Designing an antibody against a Pseudomonas DUF2591 protein

An arginine on a helix of the target, a DUF2591 domain-containing protein from Pseudomonas, meets an aspartate and two tyrosines of the starting antibody Fv. All structures and binding changes described here are computational predictions, not observations.

Target: MSVVEVELRDLEGWALGWAVAQVLGVEVKLSAPHNGTYWRVALASTGYAYRPSTDWNQGGPLMDKYAKCFGMVTDSEPPKFRAFAHDAGPVGFCRIAGGSTILEAFCRALVRLHRGDVVLVPEVLVKPVEVAANAARPV

Starting antibody: VH: QITLKESGPTLVKPTQTLTLTCTFSGFSLSSAGVDASWIRQPPGKALEWLALILQNNYKVNNPSLKSRLTVTKDTSKNQVVLTMTNMDPVDTATYYCARALGYYAFDYWGQGTLVTVSS VL: DIQMTQSPSSLSTSVGDRVTITCRASQGISSYVAWYQQKPGKAPKLLIYEASRLQSGVASRFSGSGSGTDFTFTISSLQPEDVATYFCQQARPSTRTFGQGTKLEIK

Numbering is sequential along each chain, not an antibody scheme. Antibody residues are marked heavy or light, and unmarked ones, such as that arginine, Arg115, belong to the target. Each mutant is built on the current lead, initially the starting antibody.

The first mutant is heavy Y58F + Y104L. Heavy Tyr58, in CDR-H2, rests on Met1, Val3, Trp18 and Pro122, while heavy Tyr104, in CDR-H3, lies against Arg115. The pair seems not to matter for predicted binding, so the lead stays. Phenylalanine keeps the nonpolar patch and adds Leu30, suggesting the hydroxyl is dispensable there. The new leucine finds no lasting partner.

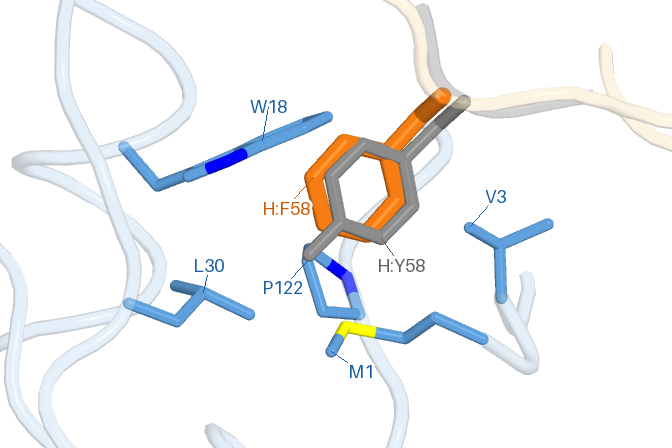
Heavy Y58F, old side chain gray and new orange, with target Met1, Val3, Trp18, Leu30 and Pro122 in blue. The close-ups each come from a single predicted structure, whose polar contacts are dashed; only those that persist from model to model count as bonds in the text.

In heavy N56I + light Y32K, the CDR-H2 asparagine only grazes the target, whereas the CDR-L1 tyrosine hydrogen-bonds to the backbone of Arg115, Asp117 and Val118. So changed, the antibody is expected to bind about as strongly, and the lead is unchanged. Lysine gives up those bonds, and the salt bridge from light Glu50 to Arg95 disappears. Isoleucine settles against Glu27, which may compensate.

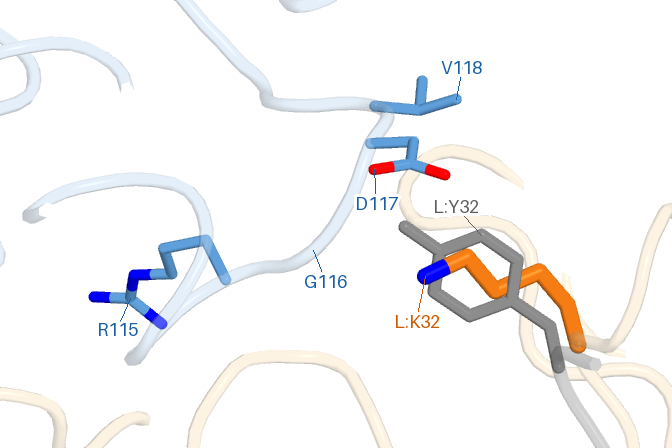
Light Y32K beside target Arg115, Gly116, Asp117 and Val118.

Heavy L54N replaces a CDR-H2 leucine that leans on Leu120. Predicted recognition of the target is intact but no better, and the change is set aside. Asparagine merely brushes Gln22, and the salt bridge between heavy Asp35 and Arg115 is lost. The contacts do not explain why this costs so little.

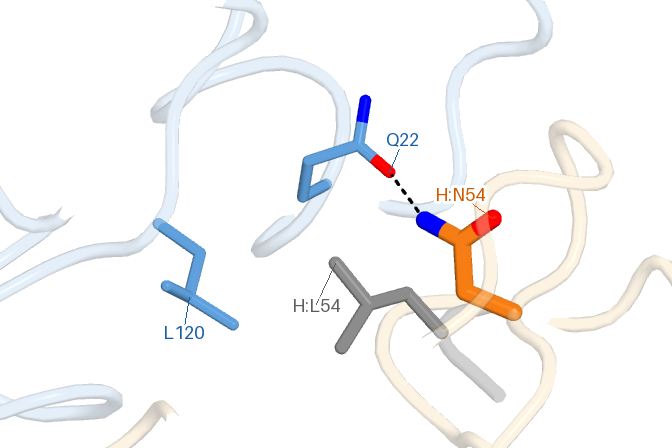
Heavy L54N with target Gln22 and Leu120.

Heavy Q55Y + light R53W alters a CDR-H2 glutamine that skims Gln22 and Gly25, and a CDR-L2 arginine lying on Phe93 near the like-charged Arg95. Relative to the current lead, the pair makes the modelled interaction far weaker and is dropped. No reliable bound arrangement emerges. Either bulky ring might crowd the interface, but this mutant cannot separate them.

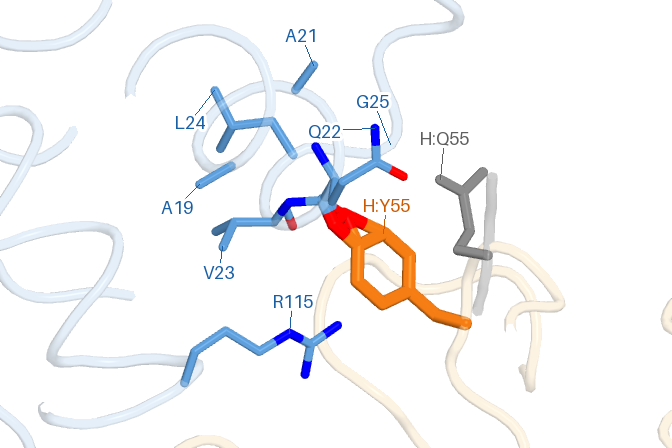
Heavy Q55Y with nearby target residues, including Gln22, Gly25 and Arg115.

Heavy Y103N removes a CDR-H3 ring that covers Arg115, Val119 and Leu120. The predicted consequence is preserved binding, and the lead stands. Asparagine only just reaches His114 and Arg115, so the ring's packing appears dispensable in this design.

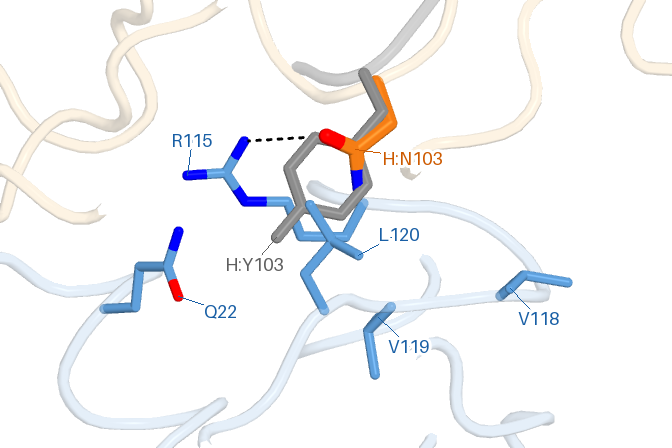
Heavy Y103N among target Gln22, Arg115, Val118, Val119 and Leu120.

Heavy D35G takes away the CDR-H1 carboxylate paired with Arg115. In the prediction it seems to hurt binding badly, and it is discarded. The complex can no longer be placed with confidence. Lost charge pairing is a tempting explanation, yet heavy L54N loses the same bridge harmlessly. Perhaps a nearby negative charge suffices, or glycine loosens the antibody's local structure.

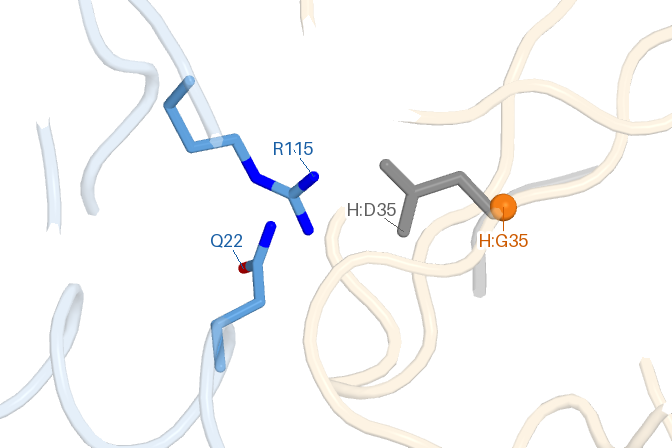
Heavy D35G laid onto the current lead's pose, with target Gln22 and Arg115.

Heavy Y58T puts a small, branched side chain where tyrosine spans Met1, Val3, Trp18 and Pro122. With this change the antibody is predicted to bind about as well, leaving the lead in place. Threonine retains only Val3, so full coverage of the patch seems optional.

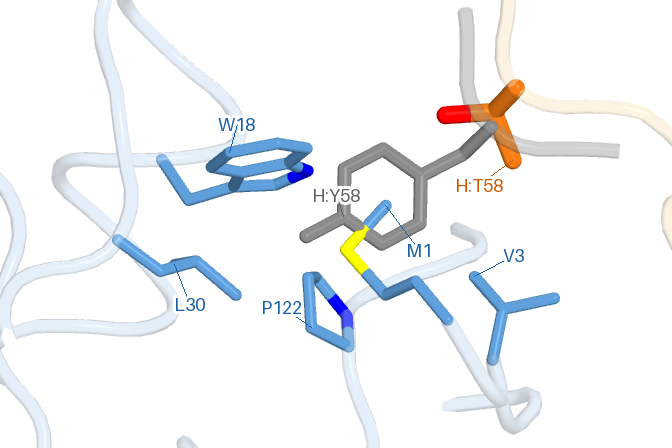
Heavy Y58T facing target Met1, Val3, Trp18, Leu30 and Pro122.

Heavy Y104R + light E50A replaces the tyrosine against Arg115 and the CDR-L2 glutamate bridged to Arg95. Computed recognition holds steady, and neither change is adopted. Alanine loses touch with the target, while the new arginine hydrogen-bonds to the backbone of Arg115 and Val118. Gain and loss may cancel.

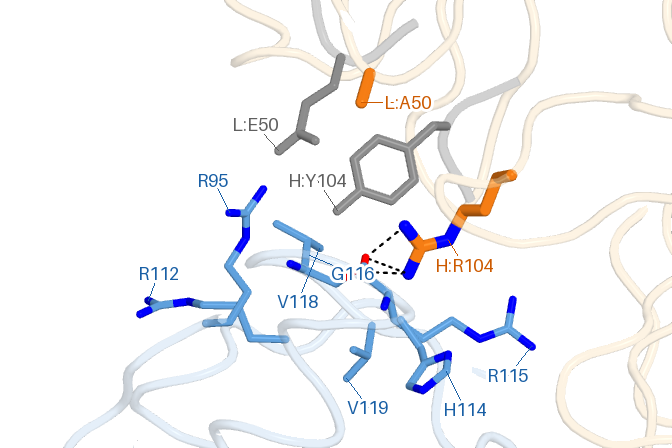
Heavy Y104R + light E50A with target residues including Arg95, Arg115 and Val118.

Light E50Q + P93M neutralizes that same partner of Arg95 and replaces a CDR-L3 proline seated on Val118 and Leu120. Compared with the current lead, the predicted interaction is weaker, and the pair is rejected. The pose is too uncertain to read contacts from. Since the previous mutant tolerates losing the glutamate, suspicion falls on removing the proline, whose ring may shape the loop, though neither change is tested alone.

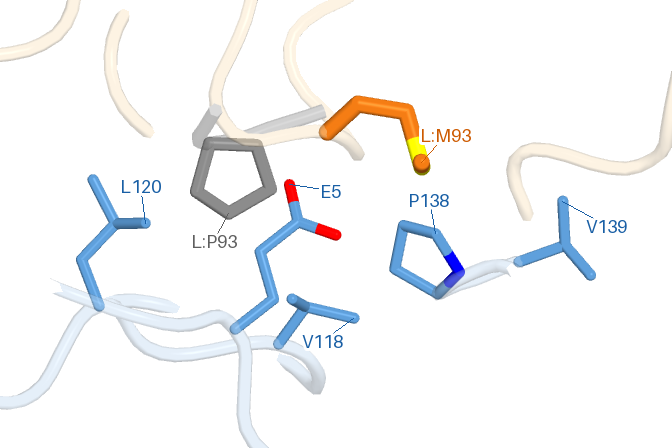
Light P93M near target Glu5, Val118, Leu120, Pro138 and Val139.

Light S30K lengthens a CDR-L1 serine that scarcely reaches Asp117. The computed consequence is strengthened binding, and this mutant becomes the current lead. Lysine forms a salt bridge with Glu7 and lies along Asp117 and Val118. Its reach and charge probably suit this acidic edge, despite nearby Arg9. Elsewhere, heavy Tyr103 gains a backbone-to-backbone hydrogen bond with His114, and heavy Tyr104 bonds to the backbone of Val118.

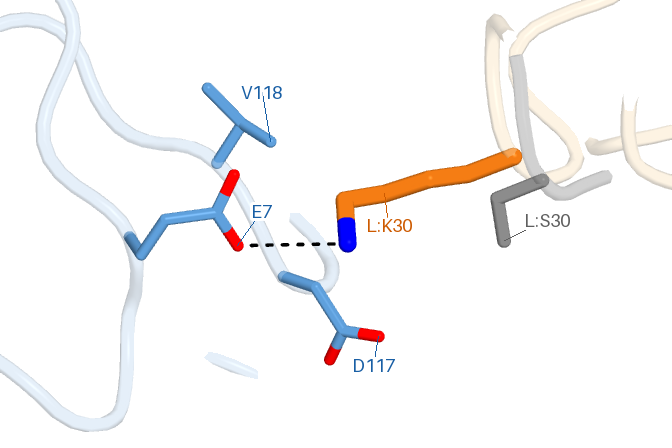
Light S30K with target Glu7, Asp117 and Val118.

Heavy Y58L + G102R changes the tyrosine on the Trp18 patch and a CDR-H3 glycine in faint contact with His114 and Arg115. The pair seems to help predicted binding, and both join light S30K in the current lead. Leucine keeps the tyrosine's nonpolar partners, and arginine reaches Asp87 to form a salt bridge. That bridge is a plausible source of the gain, but the two effects are not separated.

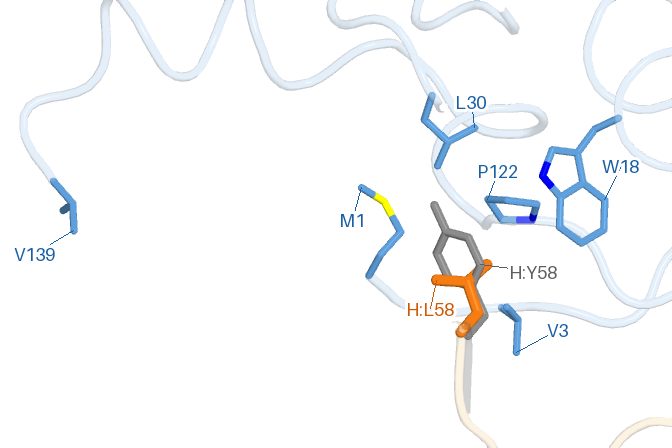
Heavy Y58L with target Met1, Val3, Trp18, Leu30, Pro122 and Val139.

Light T95S trims a CDR-L3 threonine that has no stable target contact. The resulting antibody is expected to bind about as strongly, and the change is not kept. Serine also stays clear of the target, which probably explains the indifference, although heavy Tyr103 loses a hydrogen bond to the Leu113 backbone.

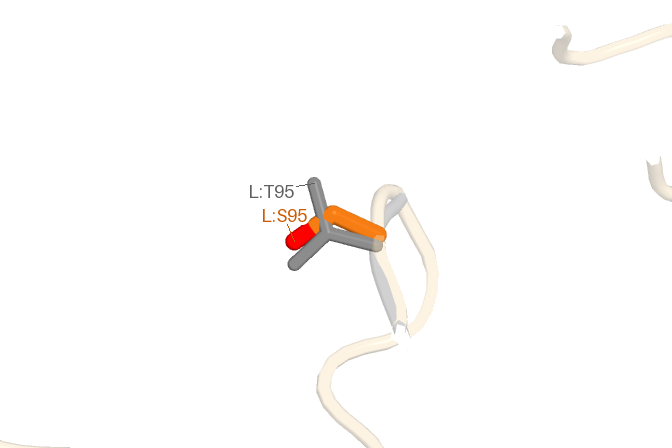
Light T95S, with no target residue close enough to draw.

Heavy S31T + light I29R changes a CDR-H1 serine that grazes Gly25 and a CDR-L1 isoleucine with no steady hold on the target. Predicted recognition is poorer, so the lead stays. Neither new residue engages the target. Despite some added packing elsewhere, heavy Tyr103 loses contacts with Arg112, Leu113 and His114. The effect looks indirect, perhaps because a charge replaces an isoleucine that supports its loop.

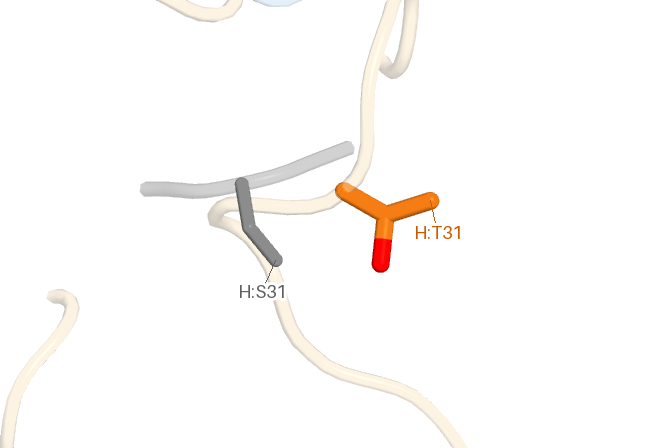
Heavy S31T, with no target residue within drawing range.

Light R53W now comes alone, replacing the arginine on Phe93 beside Arg95. Relative to the current lead, the modelled interaction is neither stronger nor weaker, and arginine is retained. Tryptophan keeps the Phe93 contact and removes the like-charge pairing, to no evident benefit. This points to heavy Q55Y as the likelier problem in the earlier pair, although the lead has changed since.

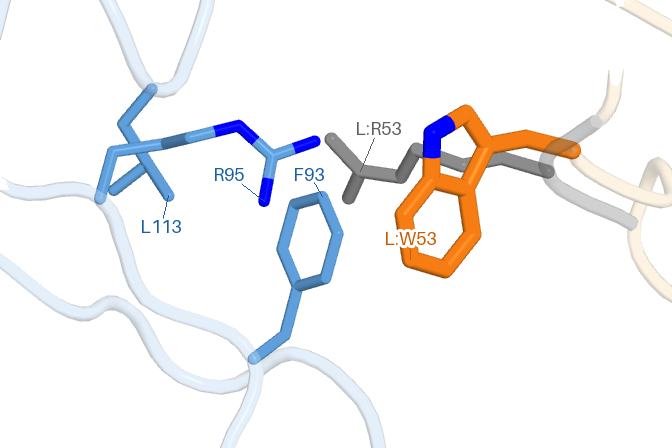
Light R53W beside target Phe93, Arg95 and Leu113.

Heavy Y104F + light R92K alters the tyrosine that lies on Arg115 and bonds to the Val118 backbone, and a CDR-L3 arginine that pairs with Glu5 and touches Val118. The predicted consequence is weakened binding, and both changes are left out. Phenylalanine keeps Arg115 and lysine keeps Glu5, but each lets go of Val118, and either loss could matter. The earlier tolerance of heavy Y104L is compatible with this, since that lead lacks the tyrosine's hydrogen bond.

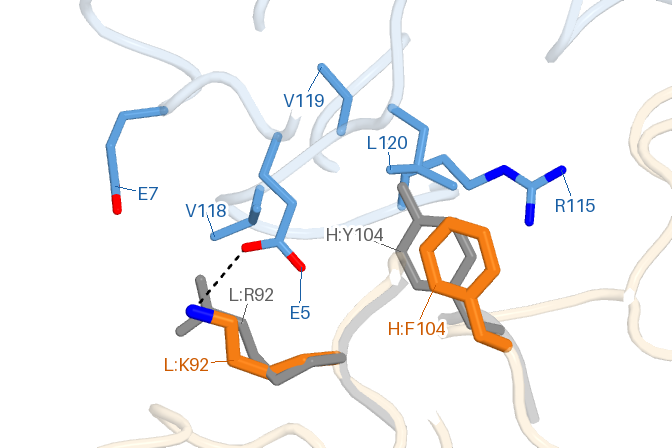
Heavy Y104F + light R92K with target residues including Glu5, Arg115 and Val118.

The best design overall carries heavy Y58L + G102R and light S30K. It is predicted to bind far better than the starting antibody, with moderate confidence in the modelled interface.

Final antibody: VH: QITLKESGPTLVKPTQTLTLTCTFSGFSLSSAGVDASWIRQPPGKALEWLALILQNNLKVNNPSLKSRLTVTKDTSKNQVVLTMTNMDPVDTATYYCARALRYYAFDYWGQGTLVTVSS VL: DIQMTQSPSSLSTSVGDRVTITCRASQGIKSYVAWYQQKPGKAPKLLIYEASRLQSGVASRFSGSGSGTDFTFTISSLQPEDVATYFCQQARPSTRTFGQGTKLEIK

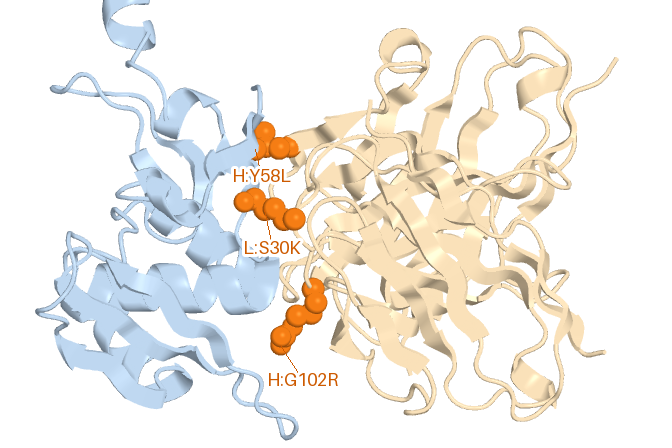
The whole final complex, target pale blue and antibody pale orange, with side chains that differ from the start as orange spheres.

The predictions favor a binder that surrounds the target stretch from Arg112 to Leu120. Heavy Asp35 supplies a negative charge beside Arg115, while heavy Tyr103, heavy Tyr104 and light Tyr32 hydrogen-bond to the target backbone, though each tyrosine is replaceable in the starting design. Light Pro93 and light Arg92 cover Val118 and, with light Ser94, engage Glu5.

Around this center, the predictions favor long, positive side chains that reach acidic residues: lysine at light 30 for Glu7 and, probably, arginine at heavy 102 for Asp87. Leucine at heavy 58 covers the Trp18 patch without an aromatic ring, and light 53 accepts arginine or tryptophan against Phe93. The clearest thing to avoid is glycine at heavy 35. Paired changes also caution against a bulky ring at heavy 55, a charge at light 29, replacing light Pro93, and conservative-looking swaps that together give up contact with Val118.